# Designing a minibinder for a bacterial RNA-binding protein

A tryptophan near the end of the target chain offered a broad ring for a binder to gather around. The target was a bacterial RNA-binding protein, and the binder was a 66-residue, three-helix miniprotein. All structures and binding outcomes here were computed from predicted interfaces rather than measured.

Target sequence: MSRHFFIDAYNVIRSSDRLSLGPLDQQREKLLSFVEYVLASGSSRTAATIVFDGKPGRFLPRPRPRIRIIFSVDKDADTILKNLIDDLRYPQTAVVVTNDRAIQKWVRGAKASVLSCKEFLSIKKKTSPAQPSDKIDPMAANTITKDLEKIWLKKK

Starting binder: SEEEELLEAKREVFSLYDMYLLFYDDPDVRRVFEERAEEVLKRFSGEIRERARESLDLIRRFMRQQ

Folding the sequences together gives this model.
């Protein structure tokens, strides 16, 4: 079954410690990487539309074929999400990702499905093989980030 | 342009690193990393490919040490 996720971007970002760290453009890129990985694990026909409240600024992400990005600009993200669902021929294939209970109720009335942001963020979680002590060391991860930056700043 | 291509390659590599940091406890993440790393290296050439390869090797060492 093909699904299409319609994602309230900042709702999801604010619901995740991993996604909410750093400057705004990094938060946006992390969300795109998260969604891309979720889609890669599903059917090749699964897609996503990510709705960011506000303006894009200078954010220019690389294209991802199964991910559409919309900035609300002069509208709010809720209005964009409702319009997207209202325009669907087959709303039963849509899954709206939001914590807003009024939007969730509206979406279900429109015959589409809902996930909370925490449910979406946990969509890949199963019985984890990871040990309790296998968390990423933040200092080690930061060191890798700095070493990566050096590689791309080198002169020939 | 060459500068746009360099920036694109950097973003691809950092996206893979972010993916690992987000999904390190998923047993499939290493396989997906390698599949996408191969795709990145095929898309670029010359100095840009070599920087991408160096970056990917650094990330691989980190993933092995976890």
């Amino acid at each position: 079954m093909s699904r299409h996720f319609f994602i309230d971007a900042y709702n999801v970002i604010r619901s995740s410690d991993r996604l909410s760290l750093g400057p705004l453009d990094q938060q946006r890129e992390k969300l795109l990487s998260f969604v891309e990985y979720v889609l890669a694990s599903g059917s090749s026909r699964t897609a996503a539309t990510i709705v960011f409240d506000g303006k894009p600024g200078r954010f220019l992400p690389r294209p991802r074929p199964r991910i559409r990005i919309i900035f609300s600009v002069d509208k709010d993200a809720d209005t964009i999400l409702k319009n997207l669902i209202d325009d669907l021929r087959y709303p039963q294939t849509a899954v709206v990702v939001t914590n807003d209970r009024a939007i969730q109720k509206w979406v279900r009335g429109a015959k589409a499905s809902v996930l909370s942001c925490k449910e979406f963020l946990s969509i890949k979680k199963k019985t984890s093989p990871a040990q309790p002590s296998d968390k990423i060391d933040p200092m080690a991860a930061n060191t890798i980030t700095k070493d990566l930056e050096k590689i791309w700043l080198k002169k020939k | 342009s060459e500068e746009e291509e360099l920036l694109e390659a950097k973003r691809e590599v950092f996206s893979l690193y972010d993916m690992y940091l987000l999904f390190y406890d998923d047993p499939d993440v290493r396989r997906v990393f390698e599949e996408r790393a191969e795709e990145v290296l095929k898309r670029f050439s010359g100095e840009i490919r070599e920087r991408a390869r160096e970056s990917l090797d650094l990330i691989r060492r980190f993933m092995r040490q976890q």

The binder's first and third helices surrounded that tryptophan, target W152, and its neighbor L148. Its first loop and second helix reached the target's R18, Y37 and I136. Each variant was built on, and compared with, the best design so far, called the working design. Replaced residues always belong to the binder, and their contact partners to the target.

## A9V, M19R and F62Y

In the first helix, A9 rested on W152 and M19 on Y37. In the third, F62 lay against I136, A140, A141 and I144. Replacing all three was predicted to be severely damaging, and no reliable complex emerged. Added bulk, charge or a hydroxyl could each have disturbed these largely nonpolar contacts.

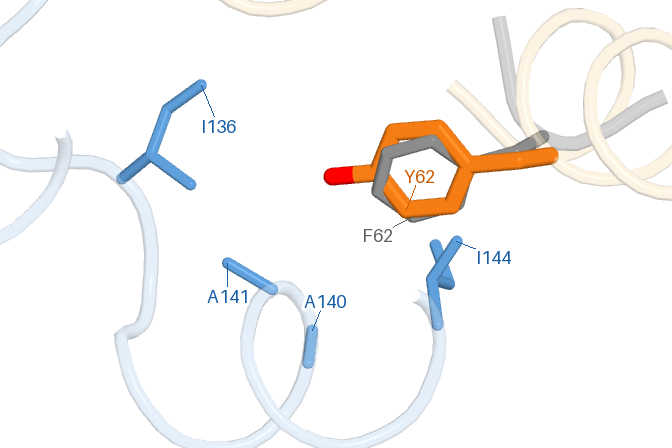
F62Y beside target I136, A140, A141 and I144, with the old side chain gray, the new one orange and target residues blue. The close-ups each come from a single predicted structure, whose polar contacts are dashed; some don't hold up in repeat predictions, and the text doesn't count them.

## F23L, P27L and F62V

F23 met F34, Y37 and K124, loop residue P27 had no regular partner, and F62 covered the patch around I144. The predicted effect was strongly negative, with no dependable binding position. Smaller side chains may have underfilled both phenylalanine sites, though neither was tested alone.

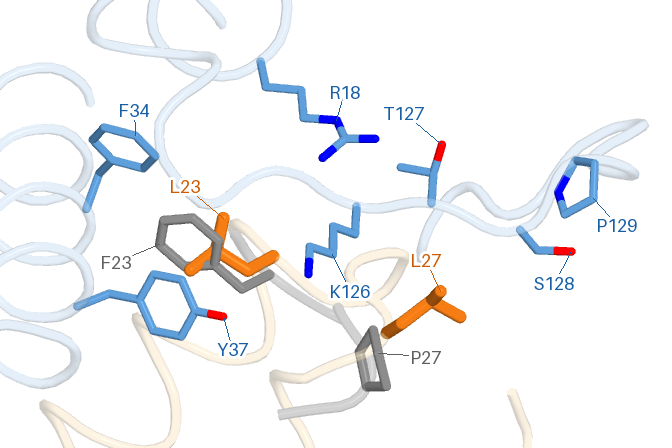
F23L and P27L near target R18, F34, Y37 and K126 through P129.

## L21Q

L21, late in the first helix, leaned on I136. This single replacement was predicted to strengthen binding, and it entered the working design. Glutamine only grazed R18, I136 and A141, while binder R11 gained contact with target R62. A neutral polar group may suit this spot, although such light contacts hardly explain the gain.

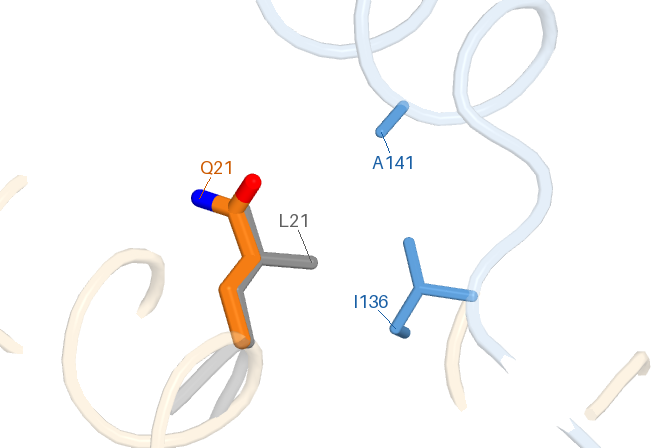
L21Q with target I136 and A141.

## E8Q, Y24S and D25E

E8 had no consistent partner in the first helix. In the loop, Y24 hydrogen-bonded to R18 and touched K135 and I136, while binder D25 formed a salt bridge with R18. The set was predicted to be advantageous, and all three were kept.

Q8 hydrogen-bonded to E29 and touched L60. S24 formed hydrogen bonds with the backbone of D134, and E25 brushed S133 and D134. Binder R11 shifted toward target D25 and Q26. Removing a negative charge near E29 and letting the loop pair with the target backbone are both plausible contributors.

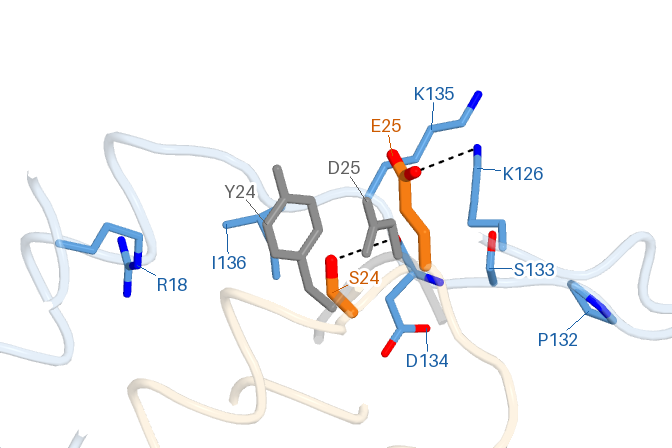
Y24S and D25E near target R18 and P132 through I136.

## F14V, A52E and Q66Y

F14 spanned L148, E149 and W152, A52 sat against W152, and the terminal Q66 touched D134 and I136. These replacements were predicted to weaken binding sharply, leaving no trustworthy arrangement of the chains. Losing a ring and introducing a charge beside the tryptophan may both have been costly.

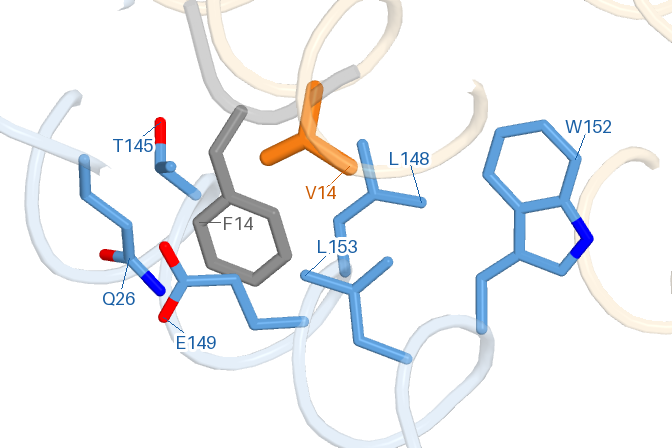
F14V among target T145, L148, E149, W152 and L153.

## L6F

L6 touched W152 from the start of the first helix. Phenylalanine was predicted to be tolerated, and the working design stayed unchanged. F6 kept that contact, and binder E4 gained a salt bridge to R58, but binder E54 lost one to K154. Either hydrophobic side chain apparently served here.

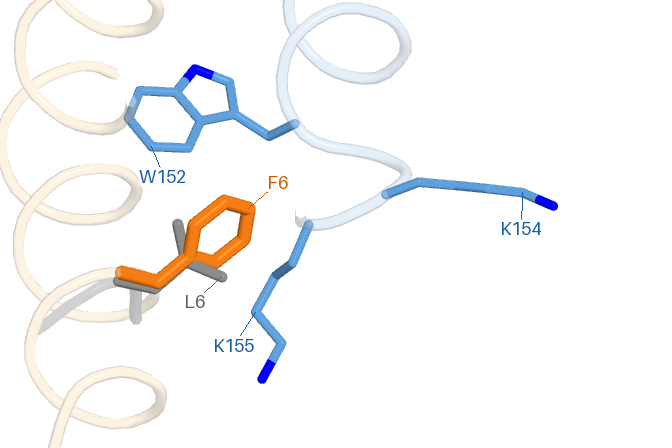
L6F beside target W152, K154 and K155.

## Y20W, R36V and A52Y

Y20 hydrogen-bonded to D134 and touched I136. R36, in the second helix, formed a salt bridge with target E36 while lying near the like-charged R62, and A52 adjoined W152. The predicted effect was negative. W20 retained only I136, V36 touched E36 without pairing charges, and Y52 stayed on W152. The lost polar bonds may have outweighed any extra ring contact.

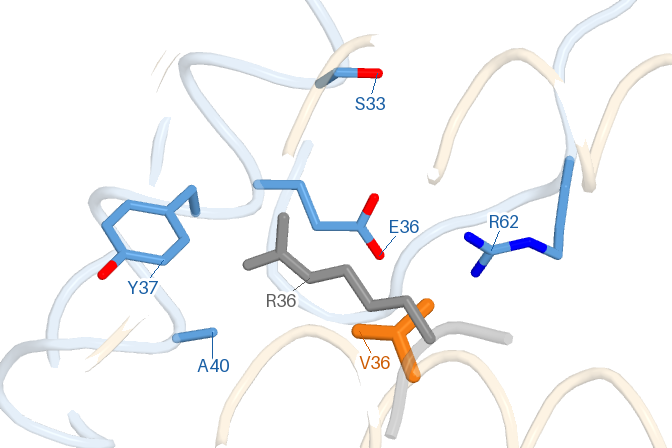
R36V with target S33, E36, Y37, A40 and R62.

## R11D

R11 lay along target D25, Q26 and E29, with a backbone hydrogen bond to Q26. Reversing its charge had an essentially neutral predicted effect, so arginine remained. D11 hydrogen-bonded to Q26 and still touched E29, while binder D18 gained a salt bridge to K30. Despite the acidic surroundings, a positive charge seemed dispensable at position 11.

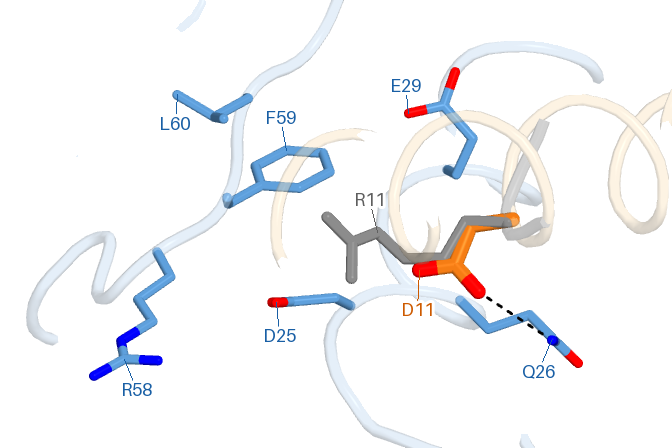
R11D near target D25, Q26, E29 and R58 through L60.

## E12F, Q21R and E39G

E12 sat against the like-charged E29, and Q21 touched R18. E39, in the second helix, was near target E36 and formed a salt bridge with R62. This combination was predicted to be highly damaging. F12 contacted R62, R21 moved to I136, and G39 had no lasting partner. The missing salt bridge, a helix loosened by glycine or a positive charge near R18 could each be responsible.

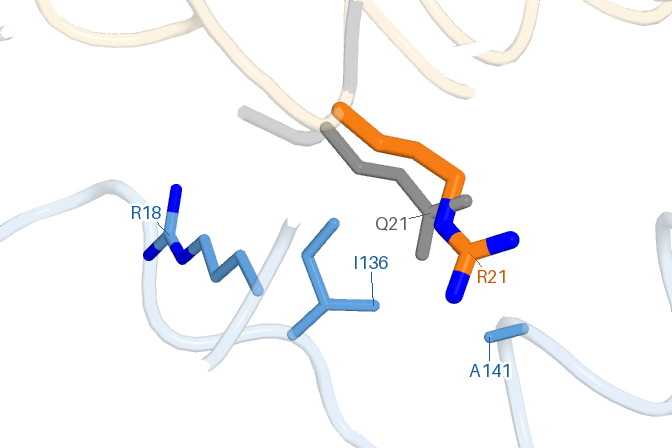
Q21R with target R18, I136 and A141.

## S15E, S24D and L58M

S15 fitted against E29 and K30, hydrogen-bonding to Q26 and the K30 backbone. S24 paired with the D134 backbone, and L58 touched I144, D147 and L148 from the third helix. The variant was predicted to weaken binding greatly.

E15 formed salt bridges with R62 and R64 but lay near E29. D24 lost the backbone pairing, and M58 traded I144 for I151. Placing acids near the target's own acids may have cost more than the new bridges returned.

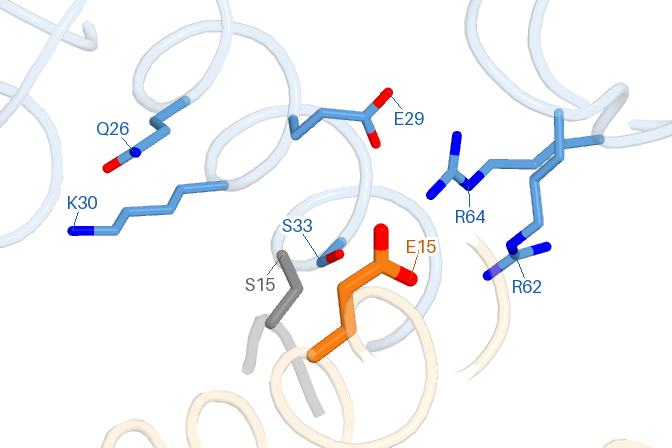
S15E among target Q26, E29, K30, S33, R62 and R64.

## M19H, S24Y and V29Y

M19 and second-helix V29 flanked Y37, while S24 held the D134 backbone. The predicted effect was heavily negative. H19 left Y37 for K30, S33 and F34, and Y29 touched Y37 without valine's backbone hydrogen bond. The restored Y24 contacted only I136. As with aspartate there, the D134 pairing vanished, suggesting that serine suited this loop.

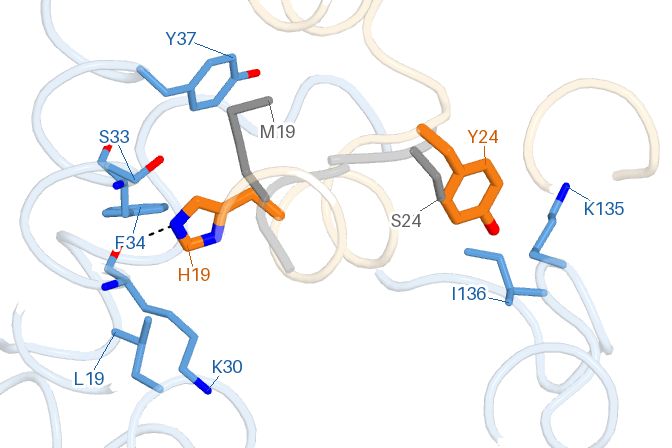
M19H and S24Y near target K30, S33, F34, Y37 and I136.

## L6F, L22N and D28N

L6 touched W152, L22 met R18 at the end of the first helix, and D28 skimmed Y37 from the second. Together the replacements were predicted to strengthen binding, and this variant became the working design.

N22 hydrogen-bonded to R18 and touched F34, while binder F23 gained K125. F6 and N28 kept their predecessors' contacts. Since L6F alone had been neutral, the asparagines probably mattered more, perhaps through the new bond to R18.

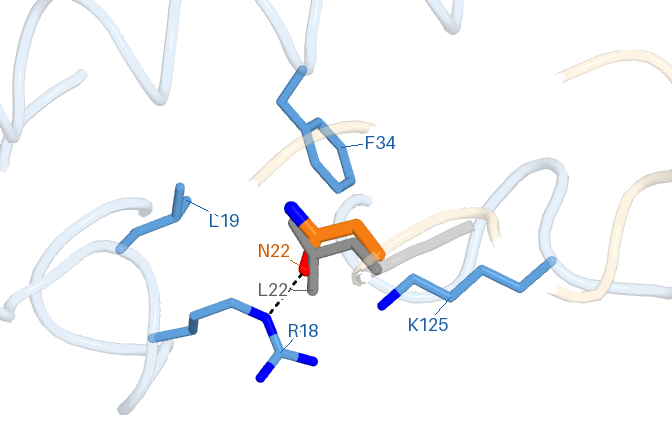
L22N with target R18, L19, F34 and K125.

## R11E, F14Y and Y17N

R11 lay along target D25, Q26 and E29, and F14 covered L148, E149 and W152. Y17 touched I144 and L148 and hydrogen-bonded to the A141 backbone. The three changes were predicted to be very damaging.

E11 sat near the like-charged D25. Y14 hydrogen-bonded to the E149 backbone but left L148 and W152, and N17 retained only L148. Because aspartate had been tolerated at position 11, the lost aromatic contacts seem the likelier cause.

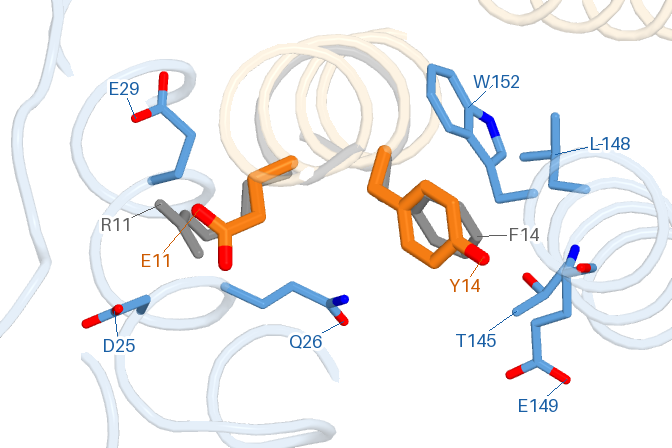
R11E and F14Y near target D25, Q26, E29, L148, E149 and W152.

## K10F, D26L and R51W

K10 lay on W152, and loop residue D26 hydrogen-bonded to Y37. R51, in the third helix, touched I151 and W152 and bonded to the I151 backbone. A large negative effect was predicted, and the binder found no convincing placement. Leucine could not reproduce aspartate's hydrogen bond, and two new rings may have crowded W152.

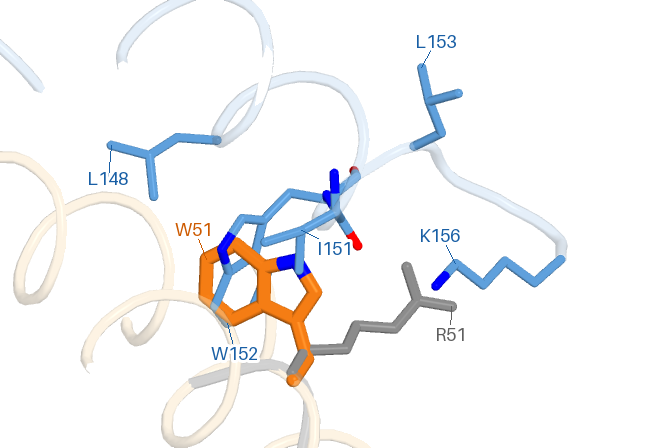
R51W, laid onto the earlier design's pose, near target L148, I151, W152, L153 and K156.

## K10F, R11Y and R51K

K10 and R51 bordered W152, while R11 faced target D25, Q26 and E29. This variant was predicted to weaken binding. F10 added E149, Y11 kept its neighbors but lost the backbone bond to Q26, and K51 preserved arginine's contacts. Binder S15 and Y20 lost hydrogen bonds to Q26 and D134, so small shifts across the interface may account for the decline.

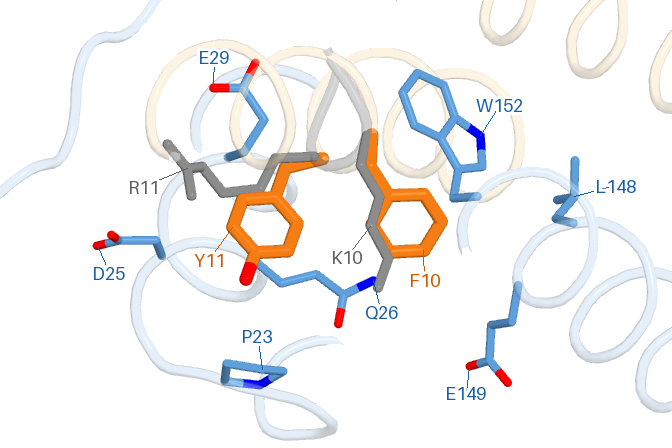
R11Y and K10F with target D25, Q26, E29, E149 and W152.

## Q8E, S15G and N22F

Q8 hydrogen-bonded to E29 and the L60 backbone, S15 to Q26 and the K30 backbone, and N22 to R18. Their replacement was predicted to be damaging. E8 and G15 made only faint contacts, while F22 spread across R18, L19, F34 and L121. Its wider reach apparently could not offset the hydrogen bonds lost at all three positions.

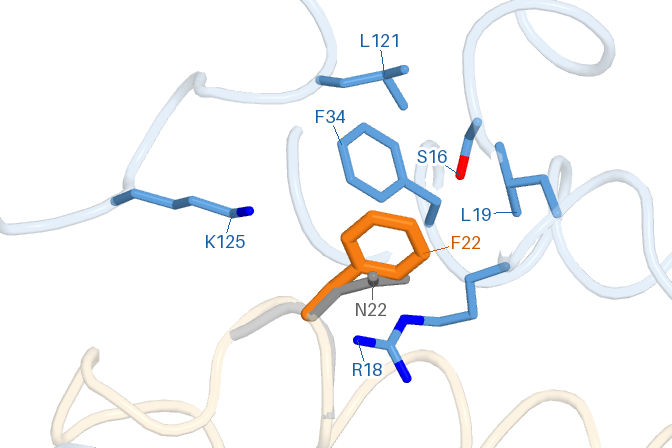
N22F among target R18, L19, F34, L121 and K125.

## A9I, Y17Q and E25H

A9 touched W152, Y17 bridged A141, I144 and L148, and loop residue E25 lightly met several residues between K125 and K135. The predicted effect was negative. I9 stayed on W152, and H25 hydrogen-bonded to S128. Q17 bonded to T145 and kept L148 but, like asparagine earlier, lost A141 and I144. A ring may be needed to span that surface.

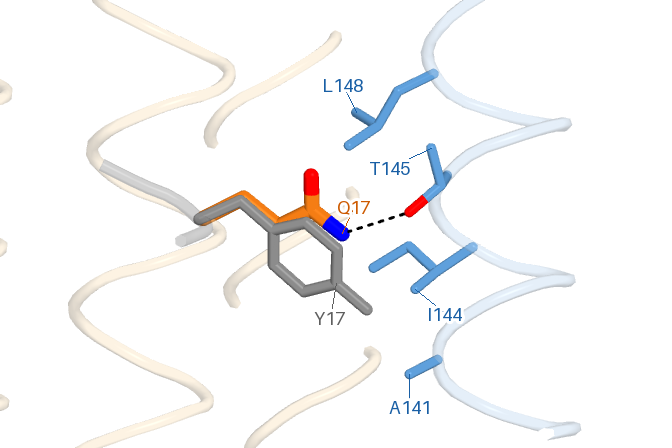
Y17Q with target A141, I144, T145 and L148.

## What the target wants from a binder

The best design came from the L6F, L22N and D28N variant and also carried E8Q, L21Q, Y24S and D25E. It was predicted to bind far better than the start, with a confidently modelled interface.

Final binder: SEEEEFLQAKREVFSLYDMYQNFSEDPNVRRVFEERAEEVLKRFSGEIRERARESLDLIRRFMRQQ

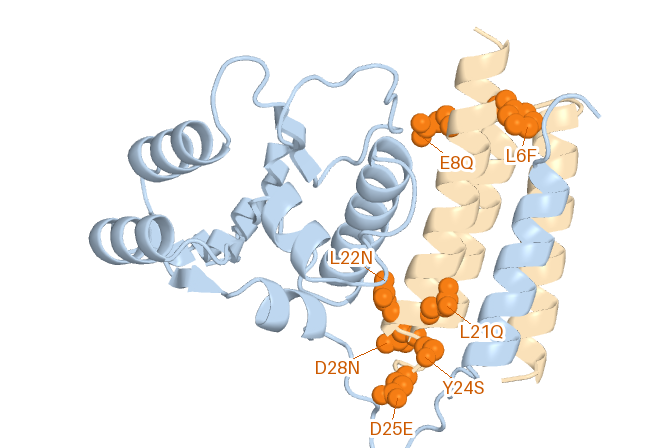
The final complex, with the target pale blue, the binder pale orange and side chains that differ from the start shown as orange spheres.

The predictions favored keeping a hydrophobic core: binder F14, Y17, L58 and F62 along the target surface from I136 to W152, and M19, F23 and V29 around Y37. Beside W152, position 6 accepted leucine or phenylalanine, while the best designs kept alanine at 9 and 52.

Around that core, they favored neutral polar side chains: binder Q8 by target E29, S15 by Q26 and K30, Q21 and N22 by R18, and S24 against the D134 backbone. The best design also retained Y20's bond to D134, D26's bond to Y37, and salt bridges from R36 and E39 to target E36 and R62.

Most of this evidence came from combined replacements, so individual preferences remain inferences. With that caution, the predictions argued against shrinking the core rings or adding hydroxyls to them, crowding W152, placing acids at positions 8, 15 or 24, and trading polar bonds for hydrophobic bulk.